The target is a phage tail assembly chaperone from unclassified Roseateles, possibly a single domain of it.

Target sequence: MNKDQAPPIAFILGAALMNFTWTVNVPVPGQDQYQFAKLPLEFVQVDQAQLDKFRGIGLAEGEALPSDADIVRRVVVGWPDLKNAAGEPVPFSPEALEQLMLAPIVRSAIVATYMAAMSGGAARKNG

Starting antibody Fv, with heavy (HC) and light (LC) chains each numbered sequentially: VH: EVQLVESGGGLVQPGGSLRLSCAASGFIFGLSEYHWVRQAPGKGLEWVGALDITGLKGYNSNLKSRFTISRDTSKNTVYLQMNSLRAEDTAVYYCARENQSYGSLSFDYWGQGTLVTVSS VL: DIQMTQSPSSLSASVGDRVTITCRASESVGSFFSWYQQKPGKAPKLLIYNANSLQSGVPSRFSGSGSGTDFTLTISSLQPEDFATYYCKQEYYDPITFGQGTKVEIK

Computed backbone of the complex, before any changes:
């Protein structure tokens, strides 16, 4: 939709959900406290049933709660601007995503941000 | 209309404490990252800290952890608790919004600021 | 911390002049970079985000360029309302840091 001329968007039942970009703040150790690094990621939207399962709702008998890594692999499909320590661009790939997830706290930061974005900004008790 | 309104500034003695408020309106409170930025008289801008949409807090380590950011989502308000205040903390304190959607990471809306003066 | 160094620290110019302000980051910040204008007694106002994108409502005489470590703000034809102090900011890594400011004054 071109925002310059956009009429209201009608909701269409069954239409594919659009990907979105959202920036994750990744805490990194600093002097006496964490510092933040900005990590813009491209996410897919999932339907409400899948969101519920990320929260442990509606799991089949014996079905395990998805790990943070499982959620990241499911919802992260790209990044517009990721660089390595040498300042060189890192193209998105499943292998690069696995490398990203090796960094401390990154998985939980991504999941927290995704769940907050998908809730429309509803209040959470864990902040 | 997007608004950020700071309050709580004033005169305080060295060693004292003060809590600043930033009341937000005109947008979805929980989908924005909030920043405190200060400006000493005649000086440039200094980042104080931030609170993101997940509730994660970051602080300028140069301020020695004397400041704490918090929020009350039921009041659409962000707070800056300042303790053990010193003369060098004298500044106008701004609240700014960083909306993380659409890829914008800039501070697109600022309040008008609230003056904190630390002196005997 | 990422140091942001602006140049010049001040300049004098006339209405209609082309003005260029530079900002250098001590390490790469990619496109996580923005420009702000501040008039005396007022809060800063966003001009340019993502290094080169013009904020809604900002006149087209303002433009930004650069990426990585070297950034430029250009005012193509200075207007009376553009006399102000300009700040660059990196938002790549905490602490968020600003340049020291560039004061643009009437000649």
């Amino acid at each position: 939709m071109n925002k310059d001329q956009a009429p209201p968007i009608a909701f269409i039942l069954g239409a594919a959900l659009m990907n979105f970009t959202w920036t994750v703040n990744v805490p990194v150790p600093g002097q006496d406290q964490y510092q933040f690094a900005k990590l813009p990621l491209e996410f897919v939207q999932v339907d409400q049933a899948q969101l519920d399962k990320f929260r442990g709702i509606g799991l089949a008998e014996g079905e395990a709660l998805p790990s943070d890594a499982d959620i990241v692999r499911r919802v992260v499909v790209g990044w517009p601007d990721l660089k390595n320590a040498a300042g060189e661009p890192v193209p998105f790939s499943p292998e690069a995503l696995e490398q990203l997830m090796l960094a401390p706290i990154v998985r939980s930061a991504i999941v927290a941000t995704y769940m907050a974005a998908m809730s429309g900004g509803a209040a959470r008790k864990n902040g | 209309e997007v608004q950020l309104v700071e309050s709580g500034g004033g005169l305080v003695q060295p060693g004292g404490s003060l809590r600043l408020s930033c009341a937000a309106s005109g947008f979805i409170f929980g989908l924005s990252e909030y920043h405190w930025v200060r400006q000493a008289p005649g000086k440039g801008l200094e980042w104080v800290g931030a609170l993101d949409i997940t509730g994660l807090k970051g602080y300028n380590s140069n301020l020695k952890s004397r400041f704490t950011i918090s929020r009350d989502t039921s009041k659409n308000t962000v707070y800056l608790q300042m303790n053990s205040l010193r003369a060098e903390d004298t500044a106008v304190y701004y609240c700014a919004r960083e909306n993380q959607s659409y890829g914008s990471l800039s501070f697109d809306y600022w309040g008008q600021g609230t003056l904190v003066t630390v002196s005997s | 911390d990422i140091q942001m160094t602006q140049s010049p620290s001040s300049l004098s110019a006339s209405v209609g002049d082309r003005v260029t302000i530079t900002c250098r980051a001590s390490e790469s910040v990619g496109s996580f970079f923005s420009w702000y204008q501040q008039k005396p007694g007022k809060a800063p106002k966003l001009l340019i985000y993502n290094a080169n994108s013009l904020q809604s409502g900002v006149p087209s005489r303002f433009s930004g360029s650069g990426s990585g470590t070297d950034f430029t703000l250009t005012i193509s034809s200075l207007q009376p309302e553009d006399f102000a102090t300009y700040y660059c900011k990196q938002e790549y890594y905490d602490p968020i840091t600003f340049g020291q400011g560039t004061k643009v004054e009437i000649k």

All structures and binding effects described here are computed predictions, and none has been measured.

The first step, HC L56V + LC D94E, is expected to reduce affinity. Neither the starting antibody nor this variant docks convincingly, so contacts cannot explain the difference. The starting design remains the parent sequence.

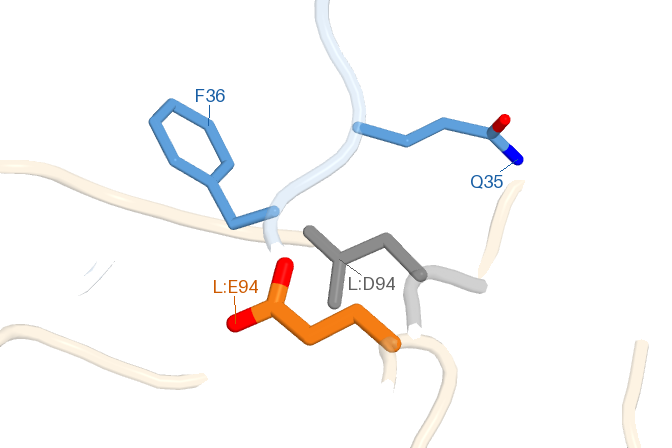
LC D94E near target Q35 and F36, with the old side chain in gray, the new one in orange and target residues in blue. Only one of the repeated predictions is pictured each time, with dashes for its possible hydrogen bonds; the text goes by what most predictions agree on, which may be fewer bonds.

HC Y102G + LC D94T brings a large predicted gain and becomes the parent sequence. A defined binding mode now emerges. In CDR-H3, G102 forms a backbone hydrogen bond with target T21, while in CDR-L3, T94 packs against target F36 and bonds to its backbone through both main chain and side chain. Both target residues lie in strands, suggesting that strand pairing anchors the loops, although the two mutations cannot be credited separately.

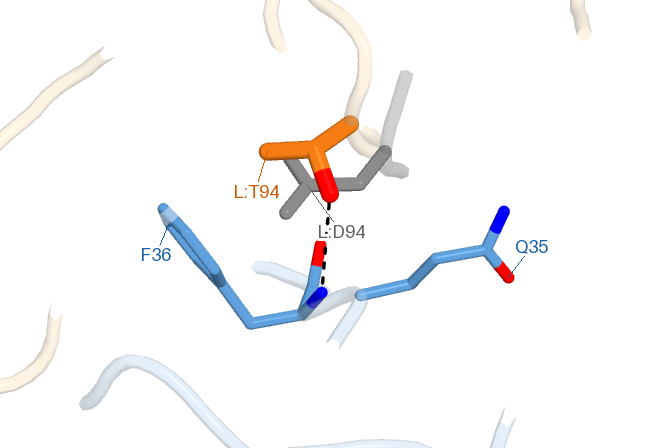
LC D94T beside target Q35 and F36.

Next, HC L31F + HC K57M is predicted to destabilize the complex and is discarded. L31 in CDR-H1 touches target W22, A117, G120 and G121, whereas phenylalanine retains only W22. Position 57 makes little contact either way. The antibody shifts and HC G102 loses its bond to target T21, perhaps because the rigid ring fits less well than leucine.

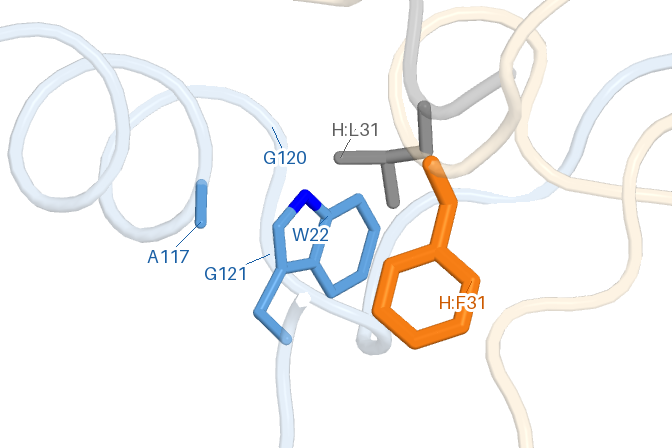
HC L31F with target W22, A117, G120 and G121.

With HC I53M + HC G102P, predicted affinity is essentially unchanged, and the parent sequence stays. In CDR-H2, methionine keeps isoleucine's contacts with target W22 and A116 and adds the helical residues T113 and A117. Proline, which has no backbone NH, loses the bond to target T21. The two effects may cancel.

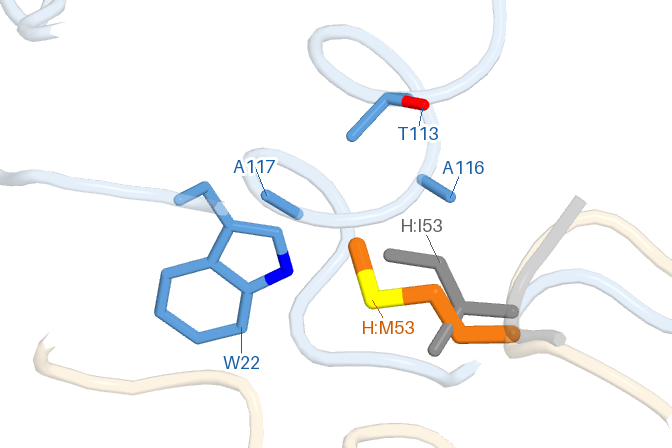
HC I53M with target W22, T113, A116 and A117.

The pair HC G103L + LC T94N gives a predicted loss and is set aside. Leucine reaches target P80, which glycine did not. Asparagine keeps the main-chain pairing with target F36 but loses threonine's side-chain hydrogen bond, and neighboring LC Y93 leaves target Q35. The cost plausibly lies in CDR-L3.

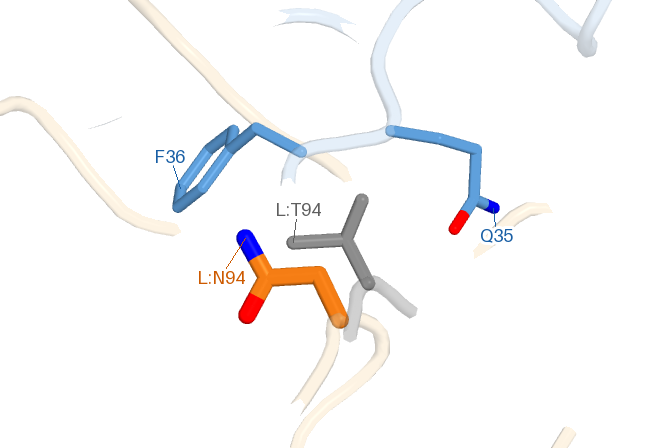
LC T94N beside target Q35 and F36.

HC Q100L + LC T94I is expected to reduce affinity sharply and is dropped. In the parent sequence, HC Q100 hydrogen-bonds to target T23 and LC T94 to target F36. Neither replacement has a polar side chain, which may be why no reliable binding mode remains.

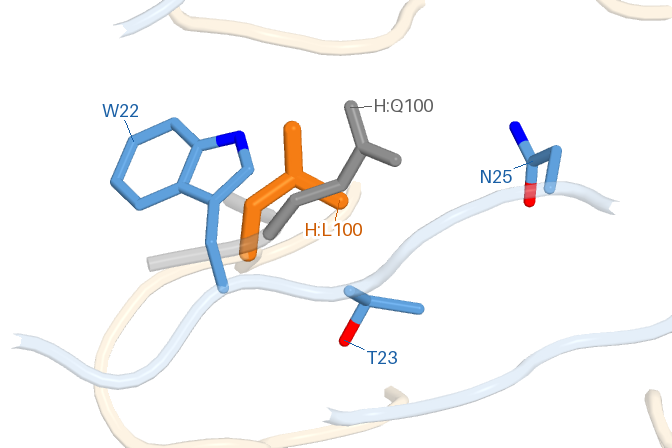
HC Q100L near target W22, T23 and N25.

A large predicted loss follows from HC G30F + HC T54D, which is also rejected. G30 only grazes target G121, while T54 packs against target A112 and T113. The variant has no dependable docked structure, so crowding by the ring and a charge pressed against the helix are only possible explanations.

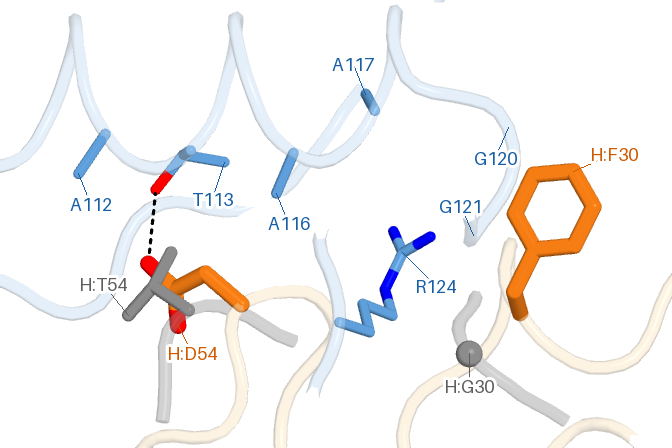
HC T54D and HC G30F near target A112, T113, G120, G121 and R124.

The combination HC G103F + LC Y93I is predicted to stabilize the complex and becomes the parent sequence. Phenylalanine packs on target P40 and P80, whose rings make good partners for an aromatic face. Isoleucine keeps target Q35 and A37 but gives up tyrosine's contacts with V28 and F36. Nearby, LC Y92 gains packing on target A37, and LC T94 a backbone bond to target Q35. Either mutation may contribute.

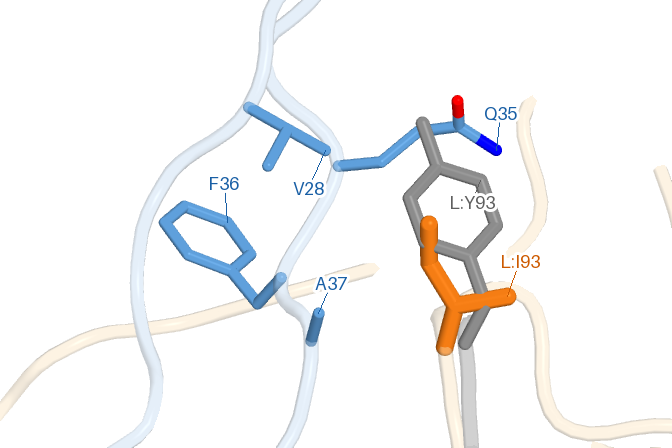
LC Y93I with target V28, Q35, F36 and A37.

HC Q100G + HC G102Y is predicted to be about neutral and is not retained. Glycine at 100 loses packing on target W22 but preserves backbone pairing with T23. Tyrosine at 102 trades backbone bonds for packing on target T21, P40 and P80. Its removal in the second step was therefore not a general requirement for docking.

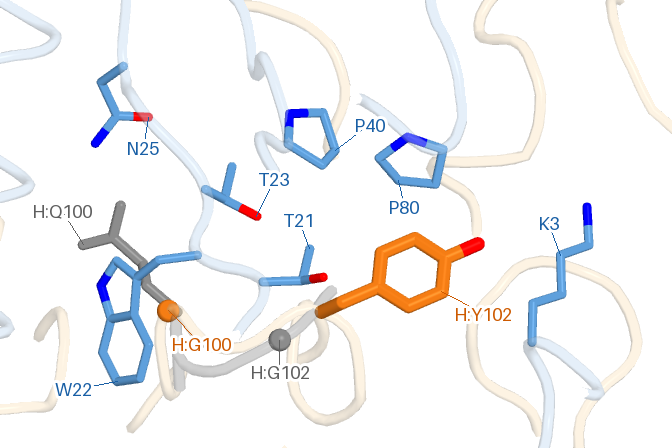
HC G102Y and HC Q100G among target T21, W22, T23, P40 and P80.

For HC L31Y + HC E33L, the result is a predicted loss, leaving the parent sequence in place. Tyrosine exchanges leucine's contacts with target W22, G120 and G121 for A116 alone. Replacing E33 removes a hydrogen bond to target N25 and a salt bridge with K38. As with HC L31F, the antibody shifts, again suggesting that an aromatic ring suits position 31 poorly.

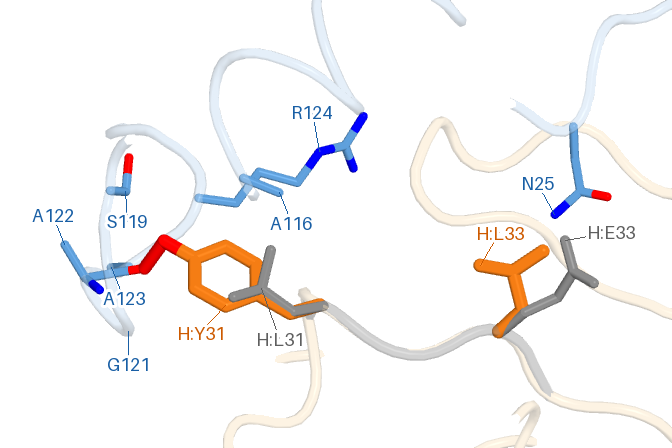
HC L31Y and HC E33L near target N25, A116, G121 and R124, with the old binder laid onto the new pose.

The step HC F103L + LC I93A is expected to reduce affinity and is not kept. Leucine still contacts target P40 and P80, but alanine holds only target A37 and loses Q35. Smaller side chains probably cover these surfaces less fully, though their separate effects are unresolved.

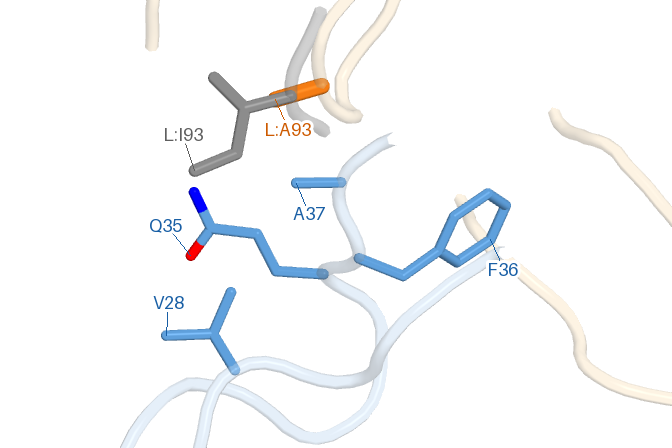
LC I93A with target V28, Q35, F36 and A37.

HC T54Q + LC P95F is predicted to destabilize the complex greatly and is abandoned. Glutamine replaces threonine's packing on target T113 with hydrogen bonds to T113 and N25. Phenylalanine packs on target Q33 and Q35, where proline hardly made contact. However, LC F32 loses target K38 and P40, and LC Y92 loses target A37. Proline may have held CDR-L3 in a shape that seats the light chain.

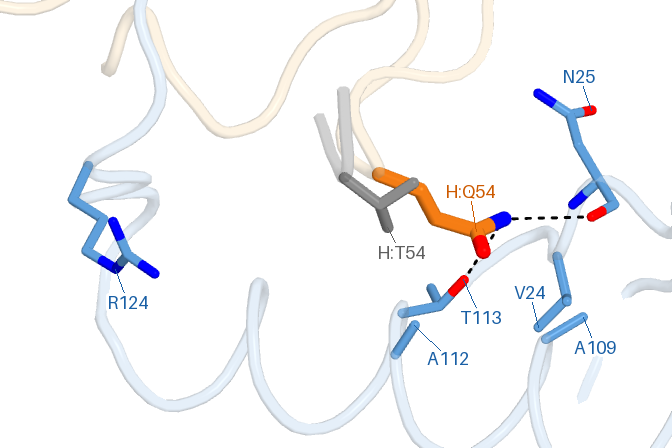
HC T54Q with target N25, A112, T113 and R124.

HC Q100N + HC S101A is expected to enhance affinity and becomes the parent sequence. Asparagine keeps the backbone pairing with target T23 and packs there instead of on W22. Alanine retains serine's contact with target W22, offering the indole a nonpolar partner. Elsewhere, HC K57 gains a bond to the backbone of target G127, and LC E91 packs on target K38. The trimmed loop may let the whole antibody sit better.

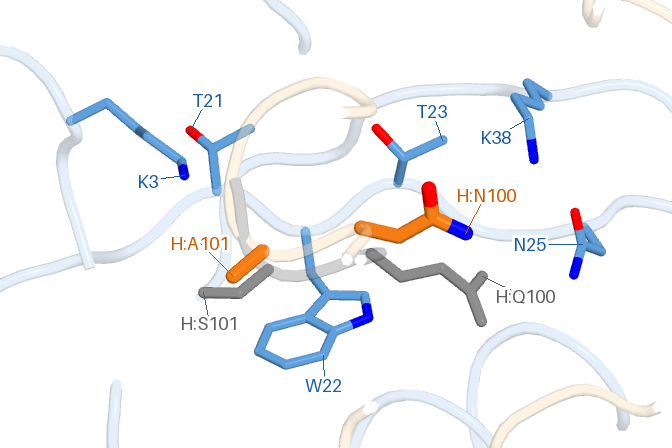
HC Q100N and HC S101A with target T21, W22, T23 and K38.

Introducing HC G30S + HC N99D produces a predicted loss, so neither is carried forward. Serine adds a hydrogen bond to the backbone of target G120, while position 99 makes no consistent contact before or after. The antibody shifts, breaking the bonds from HC T54 to target R124 and HC K57 to target G127. One new bond apparently does not repay these losses.

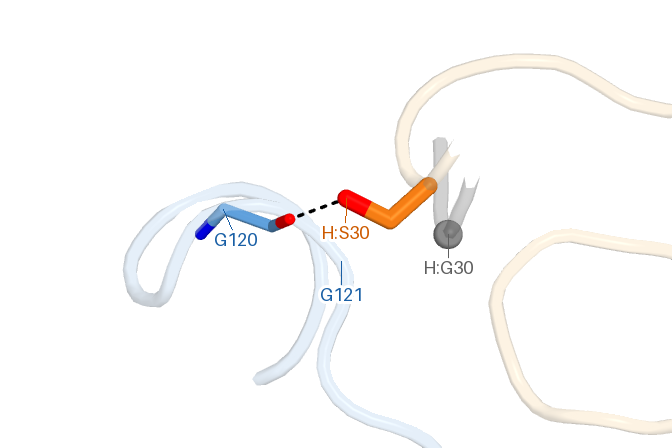
HC G30S beside target G120 and G121.

Predicted affinity barely moves with HC L105N + LC Q55E, and the parent sequence stands. Both positions previously made little or no contact. Asparagine now hydrogen-bonds to target T23, and glutamate in CDR-L2 forms a salt bridge with target K3. HC G102, however, loses its backbone bonds to target T23, which may offset the additions.

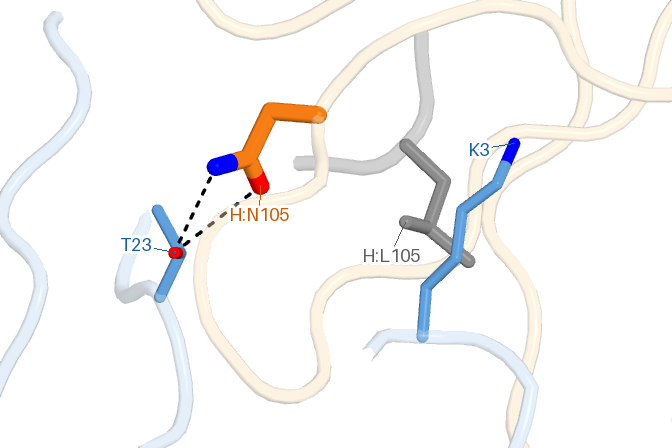
HC L105N near target K3 and T23.

HC N100Y + HC G102P is predicted to destabilize the complex and is rejected. Tyrosine packs on target W22, T23 and K38 and bonds to N25, but both positions lose their backbone pairing with the T21–T23 strand. Since proline was tolerated earlier alongside HC I53M, losing both anchors together is the likelier problem.

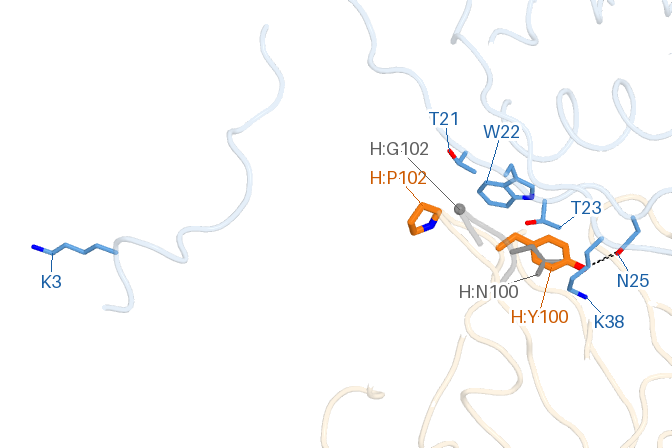
HC N100Y and HC G102P with target T21, W22, T23, N25 and K38.

The best design, a large predicted gain over the start, carries HC Q100N + S101A + Y102G + G103F and LC Y93I + D94T.

Final sequence: VH: EVQLVESGGGLVQPGGSLRLSCAASGFIFGLSEYHWVRQAPGKGLEWVGALDITGLKGYNSNLKSRFTISRDTSKNTVYLQMNSLRAEDTAVYYCARENNAGFSLSFDYWGQGTLVTVSS VL: DIQMTQSPSSLSASVGDRVTITCRASESVGSFFSWYQQKPGKAPKLLIYNANSLQSGVPSRFSGSGSGTDFTLTISSLQPEDFATYYCKQEYITPITFGQGTKVEIK

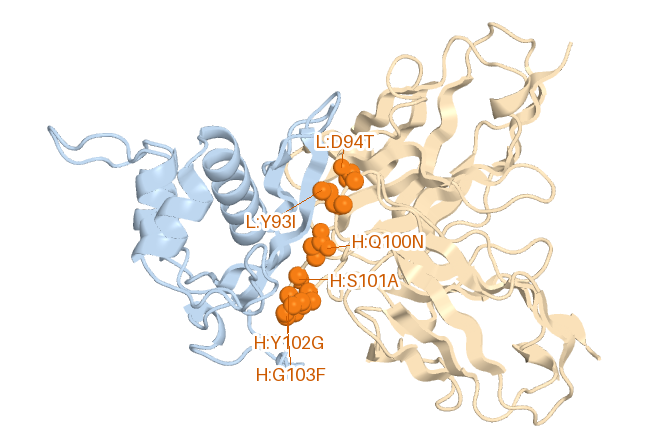
The final complex, with the target in pale blue, the antibody in pale orange and side chains that differ from the start as orange spheres.

The predictions favor a binder that pairs backbone to backbone with two target strands: HC N100 and G102 with T21–T23, and LC Y92 and T94 with Q35–K38. Threonine, small and able to hydrogen-bond, is the preferred residue among those tried at LC 94. Nonpolar side chains supply the packing, with HC L31, I53 and A101 around target W22, HC F103 on target P40 and P80, and LC I93 on target Q35 and A37. HC T54 rests on the target helix, HC E33 and D52 bond to target N25, and HC E98 forms a salt bridge with target K38.

On the evidence of paired mutations, the predictions disfavor aromatics at HC 31, replacing HC G30, HC T54 or LC P95, and trimming both HC 103 and LC 93. Added contacts offer little expected benefit when they cost the backbone pairing.